The target is an acyl carrier protein from Rhodobacterales, or possibly one domain of it. Proteins of this family carry growing acyl chains between enzymes.

Target sequence: MSSIATITTSIAKVRSDLDPEWLEPDTRMRADLGLTSIDLLNVLALVTQSIGKKIMYEPLLLPEGKPRAELTIGELAAFVDDNLDAAEPDVVAM

The site spans the target's loop residues S16, D17, L18, D19, E24, T27 and G34 and its helical residues E21, W22, A31, D32 and L33. It mixes acidic side chains with a few hydrophobic ones.

The binder is a nanobody, numbered sequentially along its chain rather than by an antibody scheme.

Starting design: QVQLQESGGGLVQAGGSLRLSCAASGNIFGIQPMGWYRQAPGKEREFVAAIFTNGLTRYADSVKGRFTISRDNAKNTVYLQMNSLKPEDTAVYYCASDNKKYWGQGTQVTVSS

Backbone model:
């Protein structure tokens, strides 16, 4: 299961006029797709629902405590992948 | 209810050019993102190019640098300029909108060597 595929599918659910095949890792959520902050939060919720694990998005959205101006699909995918790897030890400990 | 109609296909020699058109009509709500796809005999349909509402364009790797998608909003028409055509570009070309909800009937492009 690719995080890129999960994210592109989730974006297409928020923007149902878009084909997920059109979306690339360098696609910018705000500048290229016109996603609002609310749209982005809906995308993140769908990604979390699809992977079935809670992810703390604050470090991604507020690096150094400050809102980032832009987010690409690839940046989100990398963040999700990092958090999936971190979550695996927690599952084993239970 | 959206109707899409492709035109501009035909027979062309390798290295040549064609311009495809996709005219949209019916119940159109603003500027719609639109994609071009193609299907060669015996193969699955594949993505070719897309144009977003804001004018952003995307291309399949196989056509980057040779094909250009554009739009004339006044005519509700999207174009695919195909340059440096190769025999492997031979296919039926389709336009689609609303995430493949609406399709045209297709236009045949044949590139001879």
């Amino acid at each position: 299961m690719s995080s890129i595929a999960t994210i592109t599918t989730s974006i297409a659910k928020v923007r149902s006029d878009l084909d997920p095949e059109w979306l690339e890792p360098d696609t910018r959520m705000r500048a290229d797709l016109g996603l609002t902050s609310i749209d982005l939060l809906n995308v993140l919720a769908l990604v979390t629902q699809s992977i079935g694990k809670k992810i703390m998005y604050e470090p991604l959205l507020l690096p150094e405590g400050k809102p980032r101006a832009e987010l690409t699909i690839g940046e989100l995918a990398a963040f999700v992948d990092d958090n999936l790897d971190a979550a695996e030890p927690d599952v084993v400990a239970m | 209810q959206v109707q899409l109609q492709e035109s501009g296909g035909g027979l062309v020699q390798a290295g040549g050019s064609l311009r495809l058109s996709c005219a949209a009509s019916g119940n159109i709500f603003g500027i719609q993102p639109m994609g071009w796809y193609r299907q060669a005999p015996g193969k699955e349909r594949e993505f070719v190019a897309a144009i977003f509402t804001n004018g952003l364009t995307r291309y399949a790797d196989s056509v980057k640098g040779r094909f250009t998608i554009s739009r004339d909003n006044a005519k509700n028409t999207v174009y695919l300029q195909m340059n440096s055509l190769k025999p492997e570009d031979t296919a039926v070309y389709y336009c689609a909108s609303d995430n493949k909800k609406y399709w045209g009937q297709g236009t045949q492009v044949t590139v001879s060597s």

All structures and effects described here are computed predictions, not measurements, and real binding may differ. Each mutant is built on the current lead and compared with it, beginning with the starting design.

Q: Binder L56 in CDR2 rests against target D32, and D98 in CDR3 grazes target S16 and D17. Its neighbor N99 hydrogen-bonds to the backbone of target D17 and L18 and lies against L18 and D19. What follows from L56F, D98R and N99H together?

A: The combination is predicted to be strongly deleterious, and no reliable binding pose emerges. Arginine might seem suited to an acidic loop, but the extra bulk at 98 and 99 may disturb how CDR3 meets its backbone. The three edits cannot be judged separately here.

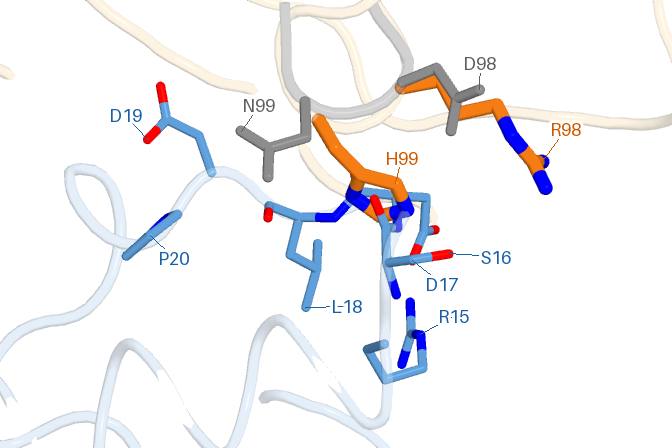
N99H and D98R are overlaid on the earlier pose near target S16 to D19, with old side chains gray, new ones orange and target residues blue. Dashes in these pictures mark polar contacts in a single prediction; a bond that most other predictions lack is treated as absent in the text.

Q: Binder G35 in CDR1 only brushes target W22, while F52 in CDR2 contacts target L18, W22, L23 and L33. N99 holds the target loop at D17 to D19. How does a mutant with G35S, F52Y and N99M fare?

A: Predicted affinity falls sharply, and the nanobody cannot be placed with confidence. The edits add hydroxyl groups near hydrophobic surface and remove a polar amide from CDR3. Any of these could contribute.

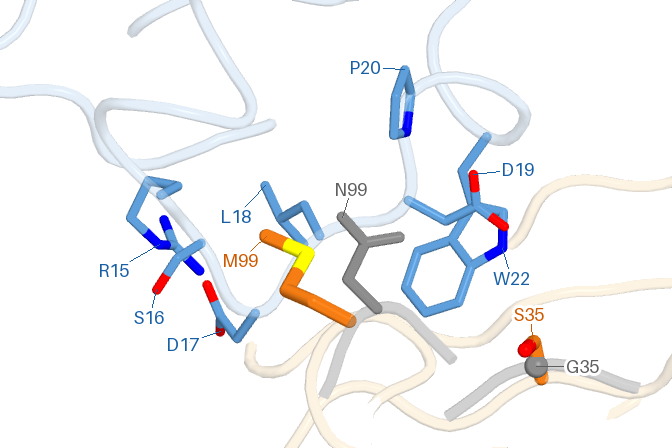
N99M and G35S are overlaid on the earlier pose beside target D17, L18, D19 and W22.

Q: Binder P33 in CDR1 lies against target D17, L18 and W22, and L56 touches target D32. R58 in CDR2 contacts target E24, forms salt bridges with E24 and D26, and hydrogen-bonds to T27. What do P33V, L56M and R58N do?

A: The calculation heavily disfavors them and yields no dependable complex. Both a rigid proline and a network of polar contacts are removed, so the cause is ambiguous.

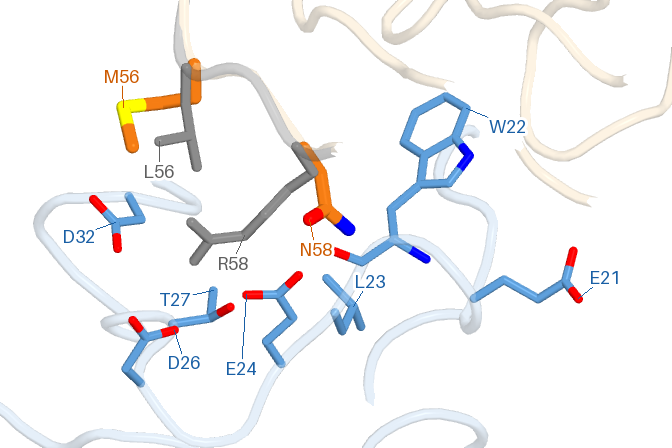
R58N and L56M are overlaid on the earlier pose near target E24, D26, T27 and D32.

Q: Binder R58 reaches target E24, D26 and T27. What happens with R58V alone?

A: This edit is predicted to strengthen binding, and the mutant becomes the current lead. V58 gives up the polar contacts and settles against target W22. Exposed salt bridges often contribute little because water competes for both partners, so covering more of the tryptophan is plausibly the better trade.

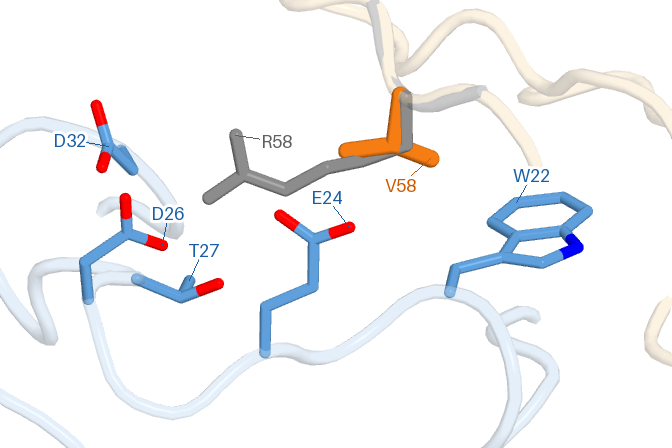
R58V is shown with target W22, E24, D26, T27 and D32.

Q: With V58 in place, binder F52 still spans target L18, W22, L23 and L33. What is the effect of F52L?

A: Predicted affinity is much lower. L52 reaches only target W22. Binder P33 and N99 both lose their packing against target L18, and N99 loses its backbone hydrogen bond to D17 while gaining a bond to the backbone of S16. In this setting, the smaller side chain seems to loosen the fit around L18.

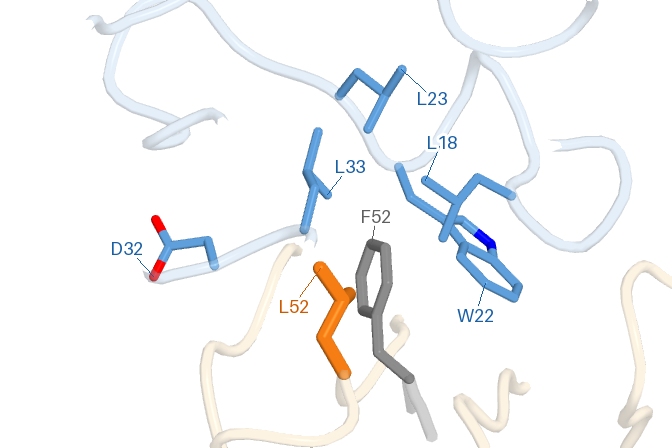
F52L is shown with target L18, W22, L23 and L33.

Q: Binder A50 in CDR2 sits against target W22. What does the larger side chain of A50V bring?

A: It is predicted to be about neutral, so the current lead stays. V50 keeps the W22 contact. Binder F47 gains target E21, V58 gains E24, and N99 bonds to the backbone of S16. Meanwhile P33 loses target D17 and L18, and F52 loses L23. The gains and losses appear to cancel.

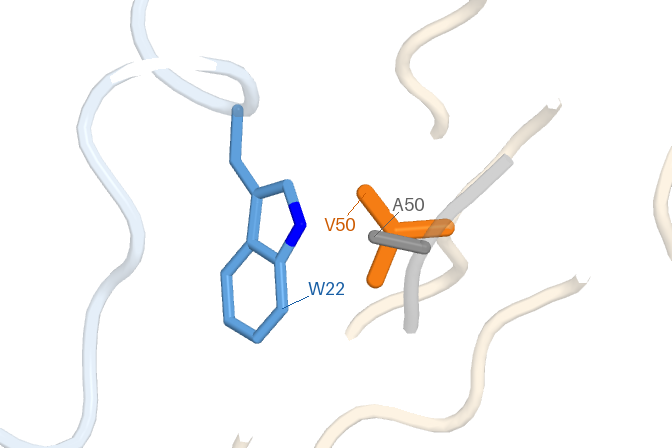
A50V is shown next to target W22.

Q: The ring of binder P33 meets target D17, L18 and W22. How does P33V fare by itself?

A: Binding is predicted to weaken greatly, with no trustworthy pose. Valine is similar in size, but it branches close to the backbone and lacks proline's constraint. CDR1 may depend on that ring for its shape and fit.

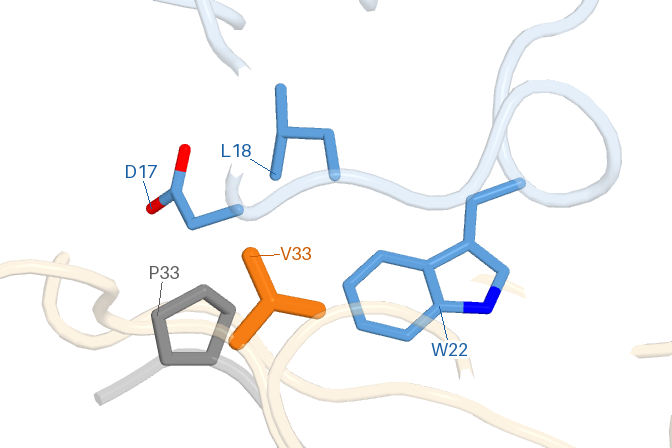
P33V is overlaid on the earlier pose with target D17, L18 and W22.

Q: Binder F52 lies among target L18, W22, L23 and L33. F52Y adds a single hydroxyl to its ring. What is the result?

A: The edit is strongly disfavored by the calculation, which finds no convincing way to dock the mutant. The hydroxyl probably lacks room or a hydrogen-bond partner among these nonpolar residues. This edit alone could account for the result of the earlier triple mutant that contained it.

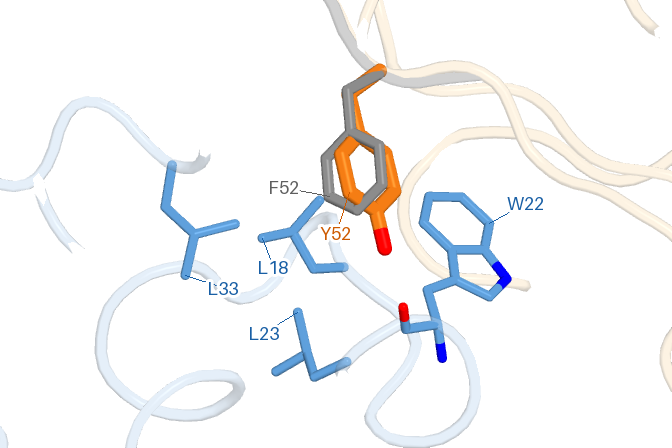
F52Y is overlaid on the earlier pose among target L18, W22, L23 and L33.

Q: Binder G35 has no side chain and makes only marginal contact with target W22. What does G35V do?

A: Predicted affinity drops steeply, and the pose becomes uncertain. A light contact need not mean spare room. A branched side chain here may crowd the tryptophan or the neighboring binder residues.

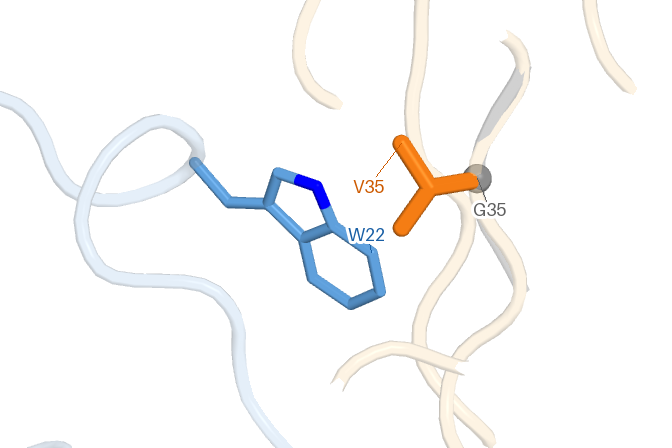
G35V is overlaid on the earlier pose beside target W22.

Q: Binder P33, A50 and F52 all touch target W22, and P33 and F52 also meet L18. What comes of combining P33V, A50V and F52L?

A: The set is predicted to be highly deleterious, leaving no well-defined binding mode. P33V and F52L are each strongly disfavored on this same lead, and adding A50V does not rescue the pair.

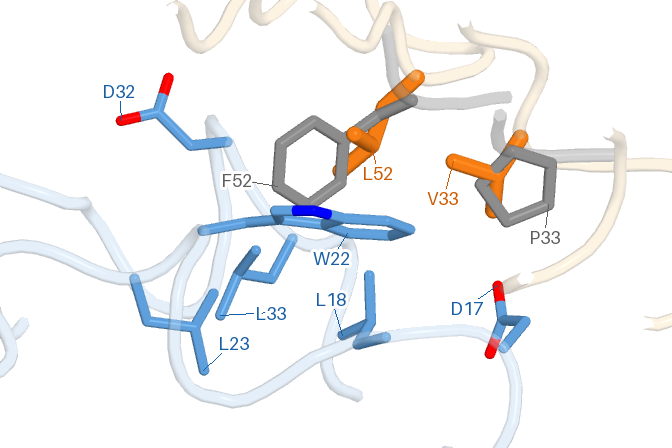
F52L and P33V are shown with target D17, L18, W22 and L33.

Q: Binder G35 skims target W22, A50 rests on it, and L56 contacts target D32. How do G35A, A50V and L56F perform together?

A: Predicted affinity rises, and all three edits join V58 in the current lead. A35 still only skims W22, V50 packs against it, and F56 covers target T27 as well as D32. Binder F47 gains target E21 and N99 bonds to the S16 backbone. P33 loses target L18, and framework residue Y37 loses its hydrogen bonds to target D19 and W22.

The broader ring at 56 and a snugger fit around the tryptophan may outweigh those losses. A50V alone is about neutral, which points to the other edits or to their combination, without singling one out.

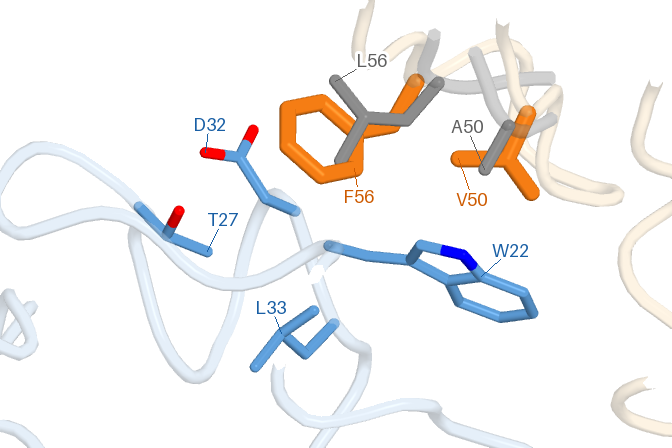
L56F and A50V are shown with target W22, T27, D32 and L33.

Q: In the current lead, binder F52 touches target L18, W22 and L33, and F56 touches T27 and D32. K100 in CDR3 forms a salt bridge with target D19. What follows from F52W, F56Y and K100R?

A: Predicted affinity is far lower, and no credible pose is found. Each edit keeps the chemical class but adds bulk. Crowding at 52 would agree with the F52Y result, although the other two edits may also matter.

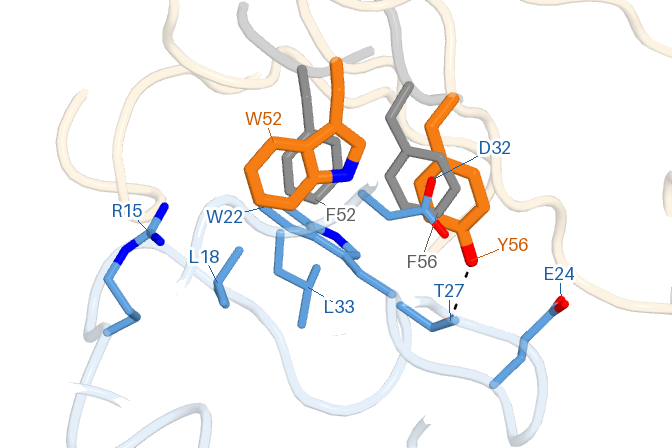
F52W and F56Y are shown with target L18, W22, T27, D32 and L33.

Q: F52A trims the binder side chain that contacts target L18, W22 and L33 to a methyl group. What is the effect?

A: It is predicted to weaken binding severely. A52 keeps no persistent contact with the target. Alanine is probably too short to reach the hydrophobic patch and leaves a gap.

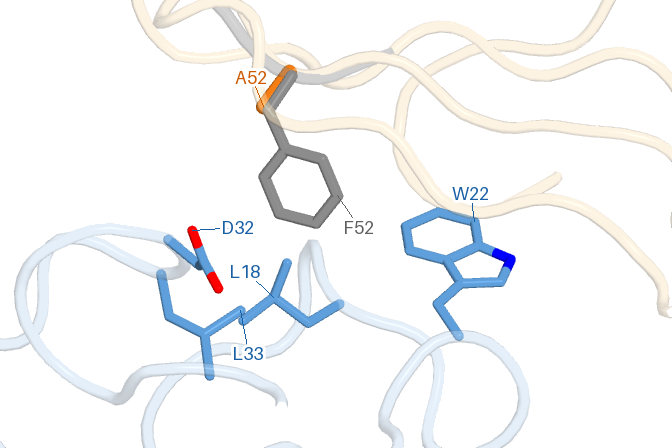
F52A is shown with target L18, W22, D32 and L33.

Q: Binder P33 now contacts target D17 and W22. How does P33R, which puts a positive charge near the acidic loop, fare?

A: The calculation disfavors it by a wide margin and gives no reliable pose. Any attraction to target D17 or D19 appears insufficient to offset losing the proline and fitting a long, charged chain beside W22.

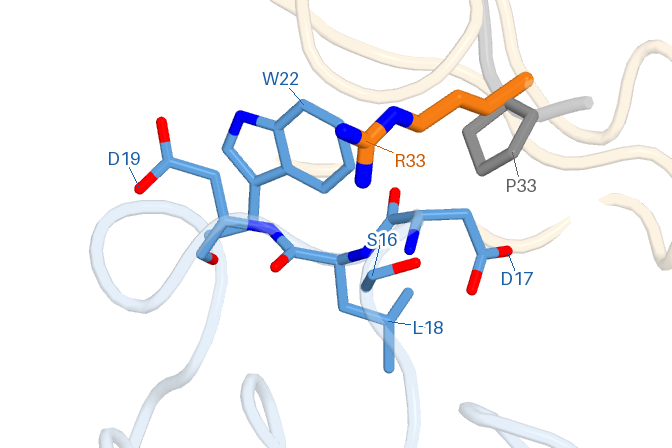
P33R is overlaid on the earlier pose near target D17, L18, D19 and W22.

Q: Binder F52 contacts target L18, W22 and L33 in a lead that carries A35, V50, F56 and V58. What does F52L do here?

A: This time it is predicted to be beneficial, and L52 enters the current lead. It touches both target L18 and W22, whereas on the earlier lead it reached only W22. Its position no longer contacts L33. Binder N54 loses a hydrogen bond to the backbone of target A31, F56 loses T27, and framework residue D61 comes near the like-charged target E24.

These contacts do not explain the gain by themselves. The larger residues at 35, 50 and 56 may have reshaped the space so that leucine now fits better. An edit's effect can reverse when its neighbors change.

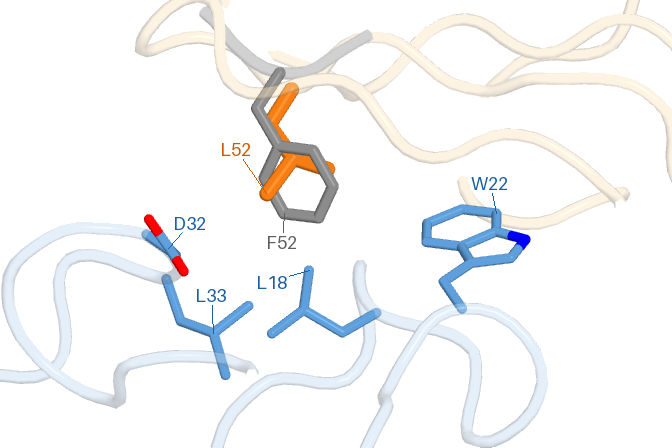
F52L is shown with target L18, W22, D32 and L33.

Q: With L52 in place, binder P33 still meets target D17 and W22. What does P33V do in this setting?

A: Predicted affinity falls, though less drastically than with the earlier P33V. V33 keeps both contacts, binder F56 gains target L33, and D61 moves away from target E24. However, L52 loses W22. The proline may therefore matter partly by keeping its neighbors arranged around the tryptophan.

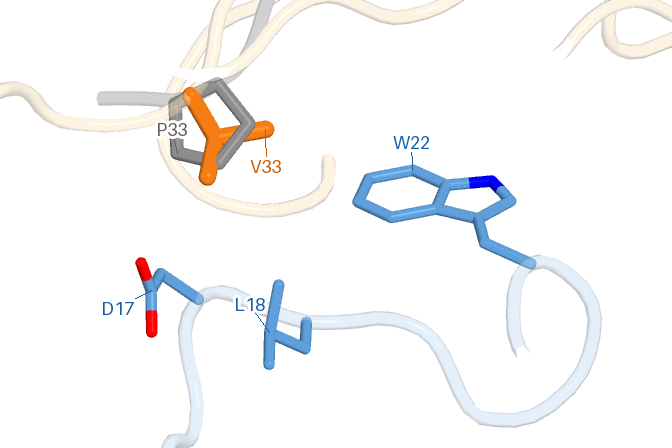
P33V is shown with target D17, L18 and W22.

Q: Binder V50 lies against target W22. What happens with the longer side chain of V50M?

A: The edit is predicted to be strongly deleterious, and the complex can no longer be modelled with confidence. Alanine and valine are both accommodated here, so methionine probably overfills the space beside the tryptophan.

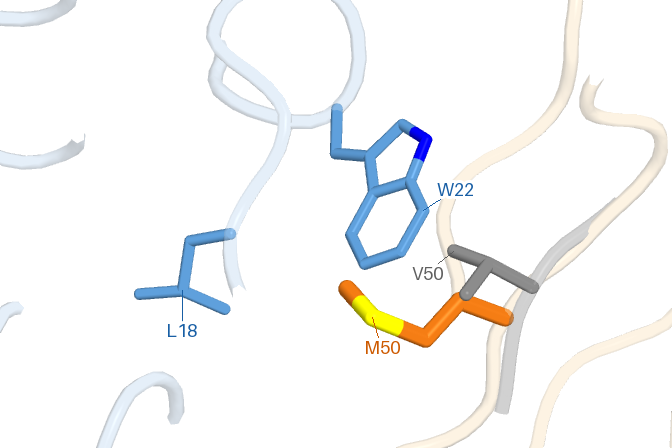
V50M is shown with target L18 and W22.

The best design overall carries G35A, A50V, F52L, L56F and R58V. Its predicted binding is far stronger than that of the starting design, and its interface is modelled with confidence.

Final design: QVQLQESGGGLVQAGGSLRLSCAASGNIFGIQPMAWYRQAPGKEREFVAVILTNGFTVYADSVKGRFTISRDNAKNTVYLQMNSLKPEDTAVYYCASDNKKYWGQGTQVTVSS

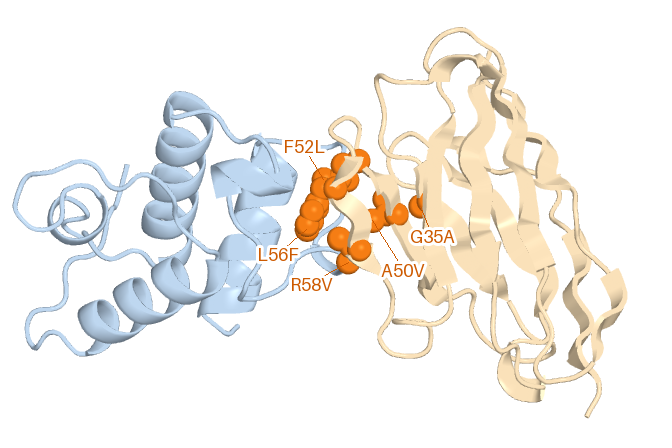
The final complex is shown with the target pale blue, the binder pale orange and the side chains that differ from the start as orange spheres.

The predictions favor a close hydrophobic fit around target W22, supplied by binder P33, F47, V50, L52 and V58. They prefer proline at 33, a very small residue at 35, a compact one at 50, and valine over the salt-bridging arginine at 58. Position 52 needs enough nonpolar surface to reach target L18 as well as W22. Phenylalanine suits the earlier setting, and leucine suits the one containing A35, V50 and F56.

Around this core, binder F56 rests on target D32 and N54 hydrogen-bonds to that residue's backbone. Binder N99 bonds to the backbone of target S16 and L18, while K100 and K64 pair with target D19 and E24. These outer positions are not tested by single edits, so their individual value is less certain.

The calculations argue against replacing P33, and against valine at 35, methionine at 50, and alanine or tyrosine at 52. Although the site is acidic, no mutant that adds positive charge is favored. What this target appears to reward most is well-sized nonpolar side chains, chosen together, around its tryptophan.